Biochemist: The target is a pyridoxamine 5'-phosphate oxidase N-terminal domain-containing protein from Candidatus Gottesmanbacteria.

Target sequence, possibly a single domain: MNTKNKNIIKDILQATPLLSMASITKDGKSWICTAFYAYDDKLKLYFLTPPTTQHSKNLEKNASVAISVFDTHQNPDDKKRGLQIFGACHKAAGNEIEKGLRIYGKRFVDFGKKILSPEDIEKSKMHSRFYVVVPQKIKIFDELVFGEEIWVTVVI

Starting minibinder: LSEEIKKESKKFLKENGIDPDSESGKLALLIIVSRKNEKLDKAIDKLQDKGMTTDEIVEKYFK

Folding the sequences together gives this model.
């Protein structure tokens, strides 16, 4: 992936801290959820959700996900921007938990004030756990950069 | 990492009742540094990807 496209993706991720994630139920139907997320330099997305939710159960059977990230305050006449991200999502394990804590705490000041360790999460009454999205394909919509109604696809 | 940033980060933790040498305190030092310095944030990210622990990274940058 070239540096220009990576910077455009990061700008969109930085501007919009909520994702919408589609997952697949055990009977093959679509499901959707939203979460606040942080991202790393490899464009992996880290978010917190309880393992007991329907979308977490979906991921246990099928890791395939699609994600939308966009600013909901865009107007039809504005130069629009957004991302469609396709990949796999799994529950964080090992050092992914420490990394999740660092980058999520960096992004969200109120979370960072809790000053949690991996052990605090595992042994605490906190019901949420980190999940990691590993992107495989990203479609970039950025009309200021690419022109009107043009999508640029990046394979990871 | 400047001595001023090291002192300020540890002082901030102590003022909030957090031991900088604890597991939680060491991770908090990395969060603080990651917010203040983009180059160091990227360097820490790469070290974590290589499997370096929070303890090892704190030892590298804070002494």
């Amino acid at each position: 992936m070239n540096t220009k496209n990576k910077n455009i993706i990061k700008d969109i991720l930085q501007a919009t801290p909520l994702l919408s994630m589609a997952s697949i139920t055990k009977d093959g139907k679509s499901w959707i959820c939203t979460a606040f997320y942080a991202y790393d330099d490899k464009l992996k997305l880290y978010f917190l959700t309880p393992p007991t939710t329907q979308h977490s159960k979906n991921l246990e059977k099928n890791a395939s996900v699609a994600i939308s990230v966009f600013d909901t305050h865009q107007n039809p006449d504005d130069k629009k921007r957004g991302l469609q991200i396709f990949g796999a999502c799994h529950k964080a394990a090992g050092n992914e938990i420490e990394k999740g804590l660092r980058i999520y705490g960096k992004r969200f000041v109120d979370f960072g004030k809790k000053i949690l360790s991996p052990e605090d999460i595992e042994k605490s009454k906190m019901h949420s756990r980190f999940y990691v999205v590993v992107p495989q394909k990203i479609k970039i919509f950025d009309e200021l950069v690419f022109g009107e109604e043009i999508w640029v696809t990046v394979v990871i | 990492l400047s001595e001023e940033i090291k002192k300020e980060s540890k002082k901030f933790l102590k003022e909030n009742g957090i031991d900088p040498d604890s597991e939680s305190g060491k991770l908090a030092l990395l969060i603080i540094v990651s917010r203040k310095n983009e180059k160091l944030d990227k360097a820490i990210d790469k070290l974590q990807d290589k499997g370096m622990t929070t303890d090892e990274i704190v030892e590298k940058y804070f002494k």

Structural biologist: Every structure and effect here is computed rather than measured, and real binding may differ.

Biochemist: The first step combines p.Ser24Thr and p.Gln48Lys in the binder. What do the original residues touch?

Structural biologist: Ser24, in helix 2, brushes target Ile115, Leu116 and Ser117. Gln48, in helix 3, lies against target Lys99 and Arg102 and hydrogen-bonds to Arg102 and, through its backbone, Asn95. The pair ranks far lower, with no reliable placement on the target. A lysine beside those basic residues may be repelled, but this step cannot separate the swaps.

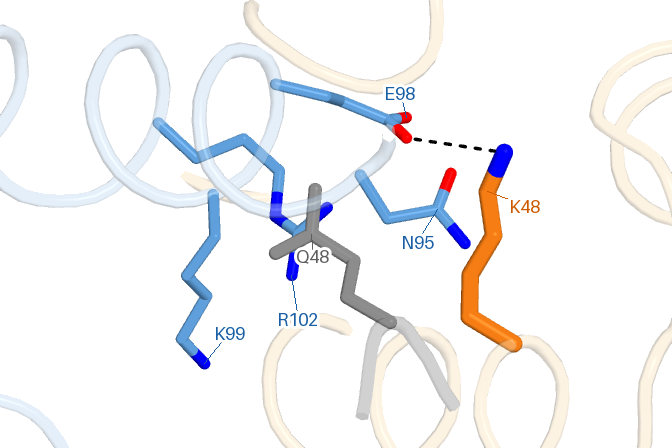
Close-up of p.Gln48Lys with target Asn95, Glu98, Lys99 and Arg102, showing the old side chain in gray, the new one in orange and target residues in blue. Here and below, any dashes link polar atoms that lie close in one sampled model; the text counts only contacts that most of the models share.

Biochemist: What about p.Ala28Gly?

Structural biologist: Binder Ala28, in helix 2, has no consistent target contact. The swap is predicted to improve binding and enters the working design. Gly28 only grazes target Ile115, which explains little, though losing the methyl group might let the helix settle closer.

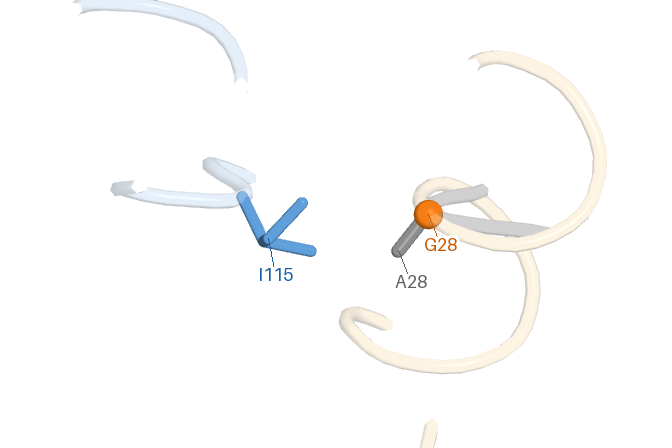
The p.Ala28Gly swap with target Ile115.

Biochemist: Next is p.Asp41Ser, in helix 3.

Structural biologist: The binder's Asp41 forms salt bridges with target Arg102 and Lys106. Predicted binding is improved, so serine stays. It hydrogen-bonds to both partners, while binder Glu38 gains a salt bridge to Lys106, and binder Lys42 and Asp45 reach the target's own Asp41. The binder's Ser24 loses a hydrogen bond to target Ile115, and its Asp45 a salt bridge to Lys99. A small neutral side chain may let the helix sit more favorably.

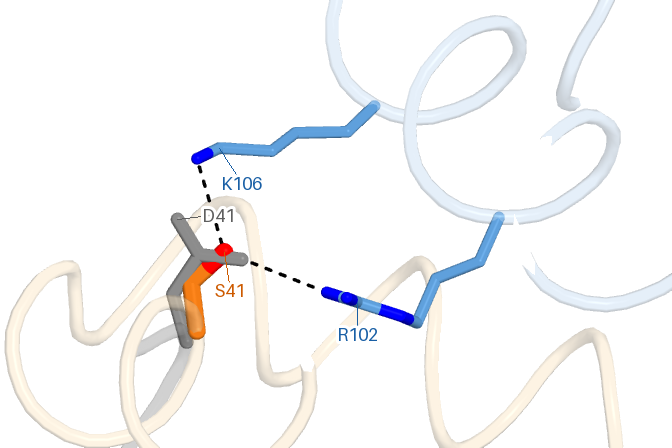
The p.Asp41Ser swap with target Arg102 and Lys106.

Biochemist: How does p.Asp45Glu fare, one turn along?

Structural biologist: Binder Asp45 pairs with target Arg102, touches Lys99 and hydrogen-bonds to the backbone of target Asp41, close to the like-charged Asp40. The variant ranks lower. Glutamate keeps those interactions but presses against Asp40, and binder Arg35 loses its hydrogen bond to the target's Lys106 backbone. The extra length probably crowds an acidic neighbor.

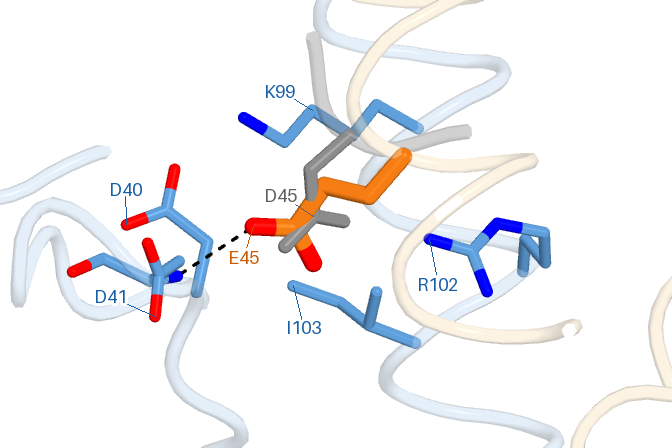
The p.Asp45Glu swap with target Asp40, Asp41, Lys99, Arg102 and Ile103.

Biochemist: And p.Arg35Ala together with p.Gln48Phe?

Structural biologist: Binder Arg35, in helix 2, hydrogen-bonds to the backbone of target Gly105 and Lys106 and rests against Lys106 and Val109. Binder Gln48 still engages Asn95, Lys99 and Arg102. Predicted binding is sharply reduced, and no trustworthy complex emerges. Neither new side chain can hydrogen-bond as the old ones do, so either swap could be responsible.

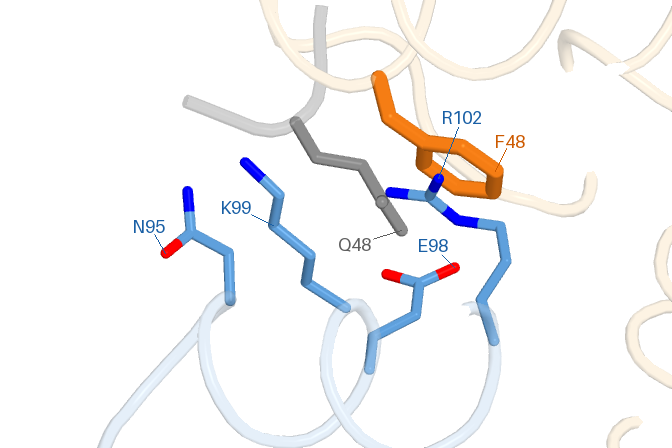
The p.Gln48Phe swap with target Asn95, Glu98, Lys99 and Arg102.

Biochemist: What happens with p.Phe12Tyr, in helix 1?

Structural biologist: Binder Phe12 makes no lasting contact with the target. Predicted binding is essentially unchanged, and the working design keeps phenylalanine. Tyrosine just reaches target Lys113, probably too peripheral a contact to matter.

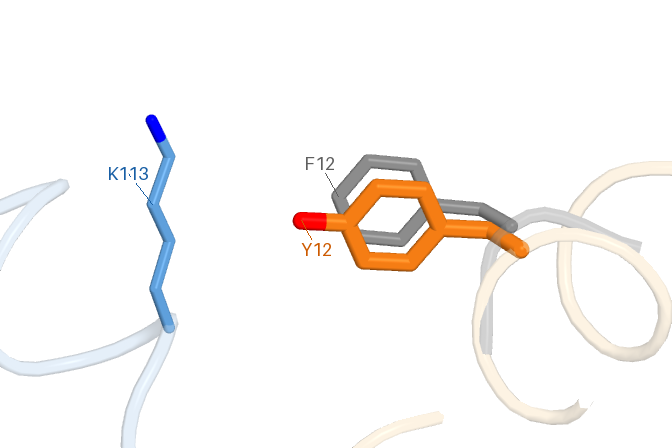
The p.Phe12Tyr swap with target Lys113.

Biochemist: Then there is p.Ile31Phe.

Structural biologist: Binder Ile31, in helix 2, nestles against target Arg102 and Gly105. The swap is predicted to impair binding severely, leaving the binder's position uncertain. Glycine's lack of a side chain allows a close approach here, and an aromatic ring may not fit the space.

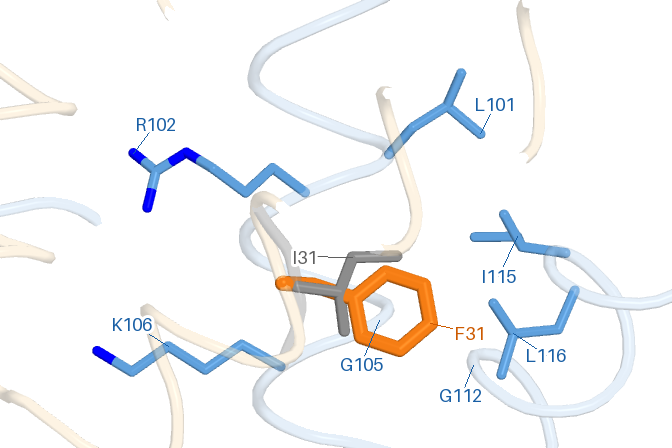
The p.Ile31Phe swap with target Leu101, Arg102, Gly105, Lys106, Gly112, Ile115 and Leu116.

Biochemist: What does p.Ile44Asp do?

Structural biologist: Binder Ile44, in helix 3, leans on target Arg102. With aspartate the design ranks far lower and has no dependable docked arrangement. Although an acid can pair with arginine, this position likely needs nonpolar bulk, both to cover the arginine and to support the binder's fold.

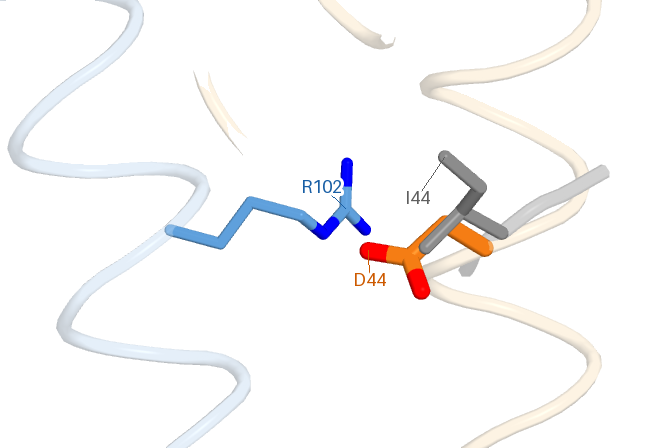
The p.Ile44Asp variant laid onto the earlier design's pose, with target Arg102.

Biochemist: How about p.Asp49Glu, in the same helix?

Structural biologist: Binder Asp49 makes salt bridges with target Lys42, Lys44 and Lys99, near Asp40. The swap is predicted to diminish binding. Glutamate keeps the bridges to Lys44 and Lys99 but merely touches Lys42, and the backbone of binder Met52 loses its hydrogen bond to target Asn95. The shorter acid seems better spaced for this lysine cluster.

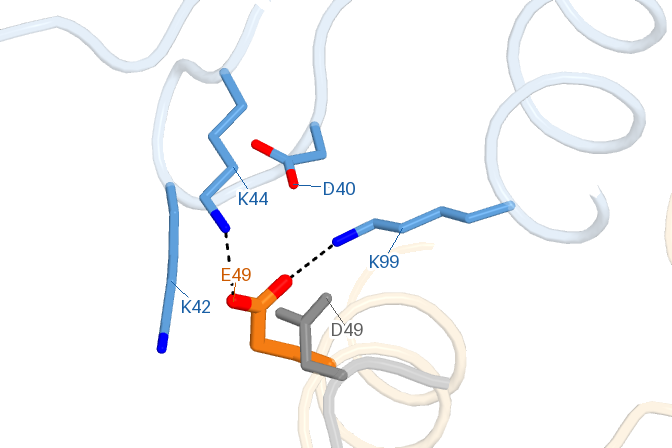
The p.Asp49Glu swap with target Asp40, Lys42, Lys44 and Lys99.

Biochemist: Now p.Arg35Asn.

Structural biologist: Binder Arg35 reaches the backbone of target Gly105 and Lys106 and lies along Val109. Predicted binding is greatly reduced. Asparagine retains only a contact with Lys106, and binder Met52 lets go of target Asn95. Despite being polar, asparagine is probably too short to replace arginine's hydrogen bonds.

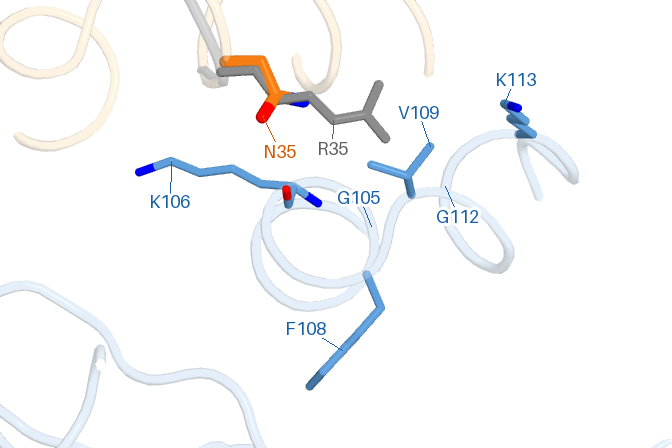
The p.Arg35Asn swap with target Gly105, Lys106, Phe108, Val109, Gly112 and Lys113.

Biochemist: What comes of p.Glu38Pro?

Structural biologist: Binder Glu38, in helix 3, has a salt bridge with target Lys106. This variant ranks far lower. Proline holds no stable target contact, and binder Glu23 ends up near the like-charged target Glu98. Both the lost charge pair and proline's backbone restriction could contribute.

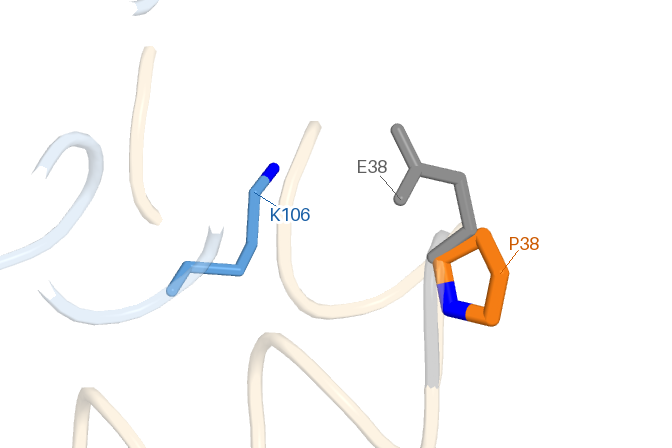
The p.Glu38Pro swap with target Lys106.

Biochemist: This step joins p.Ser24Arg and p.Leu27Met, both in helix 2.

Structural biologist: Binder Ser24 now rests against target Ile115, and Leu27 against Leu101 and Arg102. Together the swaps are predicted to boost binding, and both join the working design. Arg24 forms a salt bridge with target Asp120, hydrogen-bonds to the Lys114 backbone and lies along Leu116. Met27 keeps leucine's partners and adds Glu98 and Leu116. Binder Glu23 also no longer sits near target Glu119. Longer reach plausibly helps, but neither swap can take the credit alone.

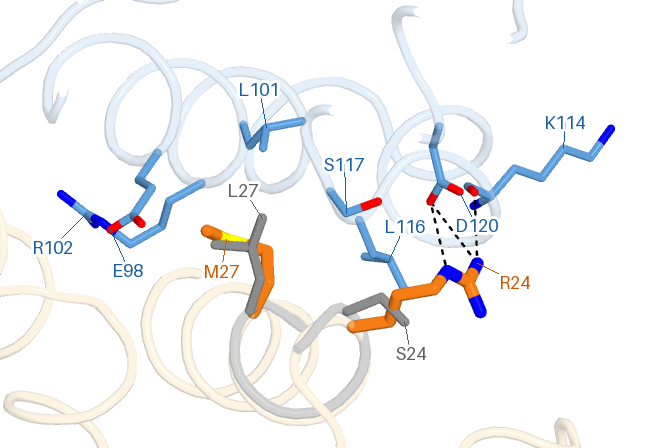
The p.Leu27Met and p.Ser24Arg swaps with target Glu98, Leu101, Arg102, Lys114, Leu116, Ser117 and Asp120.

Biochemist: And p.Ile31Arg with p.Met52Gln?

Structural biologist: Binder Ile31 contacts target Arg102 and Gly105, while Met52, in a loop, hydrogen-bonds through its backbone to Asn95. The pair is predicted to impair binding strongly. Gln52 keeps that bond, and Arg31 finds the backbone of target Leu101, Gly112 and Ile115. However, binder Arg24 and Arg35 lose their hydrogen bonds to target Lys114 and Lys106, and Met27 leaves Arg102. Arg31 may displace its neighbors, although its effect is not isolated.

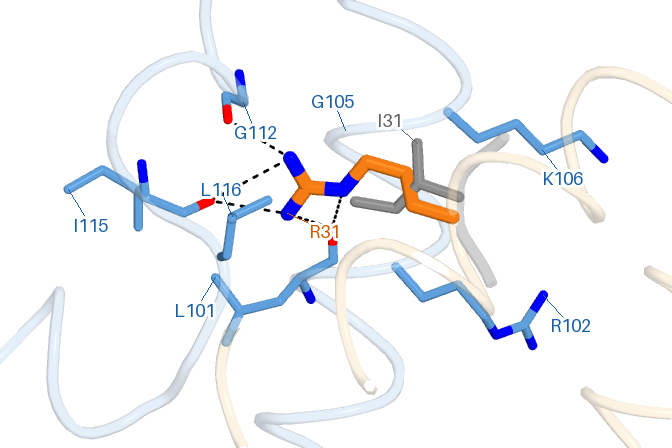
The p.Ile31Arg swap with target Leu101, Arg102, Gly105, Lys106, Gly112, Ile115 and Leu116.

Biochemist: What about p.Gly51Thr, in that loop?

Structural biologist: Binder Gly51 skims target Asn95. Threonine makes the design rank far lower. It touches Asn95 just as lightly, but binder Asp49 loses its salt bridge to target Lys44, and Asp45 moves off Asp40. The direct contact explains little; the loop may need a backbone shape that glycine adopts more easily.

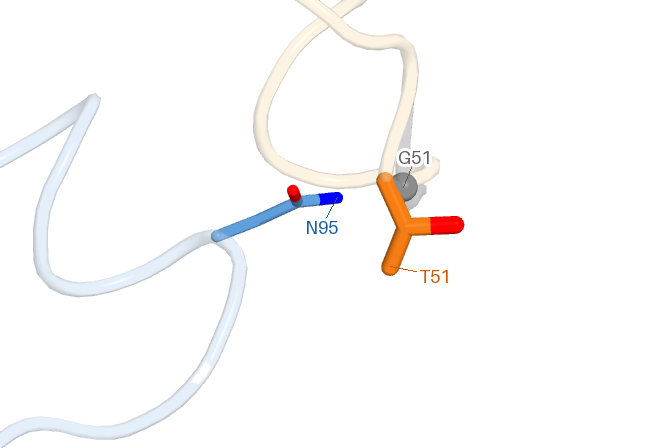
The p.Gly51Thr swap with target Asn95.

Biochemist: Next come p.Arg24Ser and p.Ile44Val together.

Structural biologist: Binder Arg24 engages target Lys114, Leu116 and Asp120, and Ile44 touches Arg102. Predicted binding is markedly reduced. Serine still contacts Leu116 and hydrogen-bonds to Asp120, but lacks the salt bridge and the Lys114 bond. Valine still meets Arg102, while binder Lys42 and Asp45 draw away from target Asp41 and Asp40, respectively. Either shortening could loosen the fit.

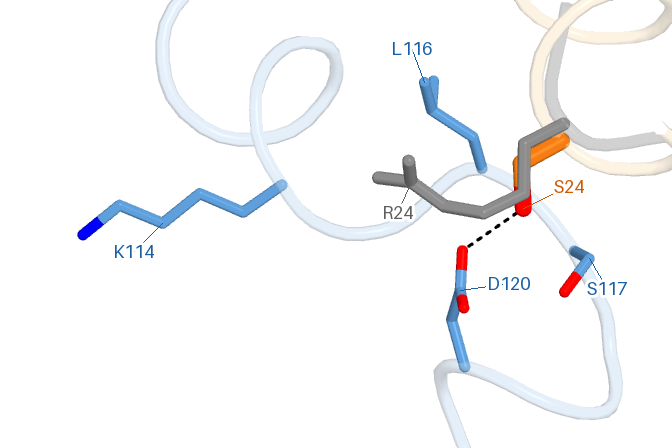
The p.Arg24Ser swap with target Lys114, Leu116, Ser117 and Asp120.

Biochemist: How do p.Ile31Glu and p.Lys42Leu fare?

Structural biologist: Binder Ile31 sits against target Arg102 and Gly105. The binder's Lys42, in helix 3, touches target Asp41 and lies near the like-charged Lys10. The combination ranks far lower, without a credible binding geometry. Burying an acid at position 31 could outweigh any relief of lysine repulsion, though Leu42 may also be at fault.

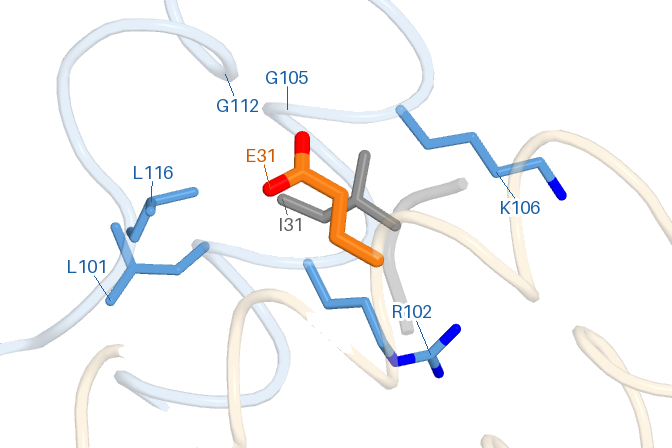
The p.Ile31Glu swap with target Leu101, Arg102, Gly105, Lys106, Gly112 and Leu116.

Biochemist: And p.Arg24Ser paired with p.Gly28Ala?

Structural biologist: Binder Arg24 holds target Lys114, Leu116 and Asp120, while Gly28 lightly meets Leu116. These reversions are predicted to diminish binding. Both new residues lie against Leu116, but the bonds to Lys114 and Asp120 are gone, and binder Glu23 again approaches target Glu119. That fits a benefit from both Arg24 and Gly28, without showing the share of each.

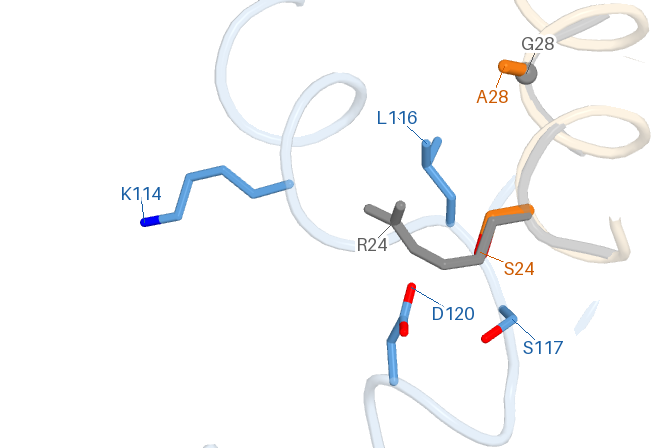
The p.Arg24Ser and p.Gly28Ala swaps with target Lys114, Leu116, Ser117 and Asp120.

Biochemist: What does p.Gln48Lys do by itself?

Structural biologist: Binder Gln48 hydrogen-bonds to target Arg102 and, by its backbone, Asn95, and lies against Lys99. Predicted binding is drastically reduced, with no convincing placement. This swap alone is therefore enough to disrupt the modelled complex. Lysine's side chain cannot accept a hydrogen bond from arginine, and its charge likely repels Lys99 and Arg102.

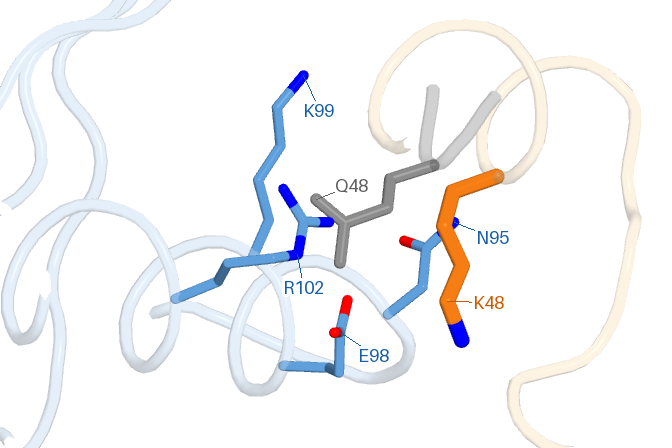
The p.Gln48Lys swap with target Asn95, Glu98, Lys99 and Arg102.

Biochemist: And p.Arg24Tyr?

Structural biologist: Binder Arg24 pairs with target Asp120, bonds to the Lys114 backbone and covers Leu116. The tyrosine variant ranks lower. Its ring meets target Ile121 instead. Binder Leu13 and Ile18 gain contact with Leu116, and Ile31 with Ile115, but Met27 leaves Leu116 and Asp49 loses target Lys44. The new nonpolar contacts apparently do not make up for the lost polar ones.

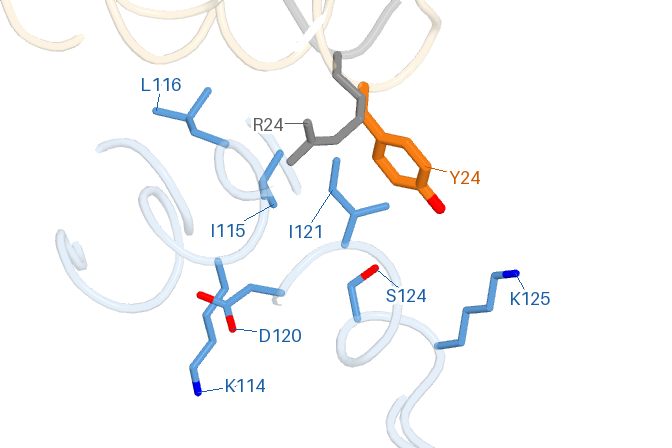
The p.Arg24Tyr swap with target Lys114, Ile115, Leu116, Asp120, Ile121, Ser124 and Lys125.

Biochemist: Which design is best overall?

Structural biologist: The one carrying p.Ser24Arg, p.Leu27Met, p.Ala28Gly and p.Asp41Ser. It ranks far higher than the start, and its interface is predicted with confidence.

Final sequence: LSEEIKKESKKFLKENGIDPDSERGKMGLLIIVSRKNEKLSKAIDKLQDKGMTTDEIVEKYFK

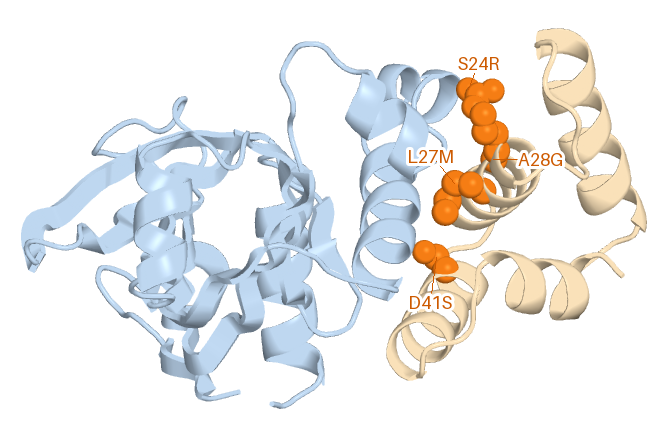
The whole final complex, with the target pale blue, the binder pale orange and side chains that differ from the start as orange spheres.

Biochemist: So what does this target want from a binder?

Structural biologist: The predictions favor binder helices 2 and 3 enclosing target Arg102, on a helix that also presents Lys99 and Lys106. Binder Met27, Leu30, Ile31 and Ile44 supply aliphatic contact around that arginine. Ser34, Ser41 and Gln48 offer it neutral hydrogen bonds, and Asp45 a salt bridge.

Around that center, they favor charges with suitable reach. Binder Glu38 pairs with target Lys106, and the short Asp49 with Lys42, Lys44 and Lys99. Binder Arg35 reaches the backbone at Gly105 and Lys106, and Arg24 reaches Asp120 and the Lys114 backbone. The backbone of binder Met52 and Thr54 add hydrogen bonds to target Asn95 and Glu98, respectively. Glycine is preferred at binder positions 28 and 51.

They disfavor lysine at binder position 48, aspartate at 44, proline at 38, a short side chain at 35, tyrosine at 24 and longer acids at 45 or 49. An aromatic ring at 31 fares poorly, as do charges there, though those appear only alongside other swaps. Even on this basic surface an acid is not always preferred, since the predictions favor serine over aspartate at binder position 41.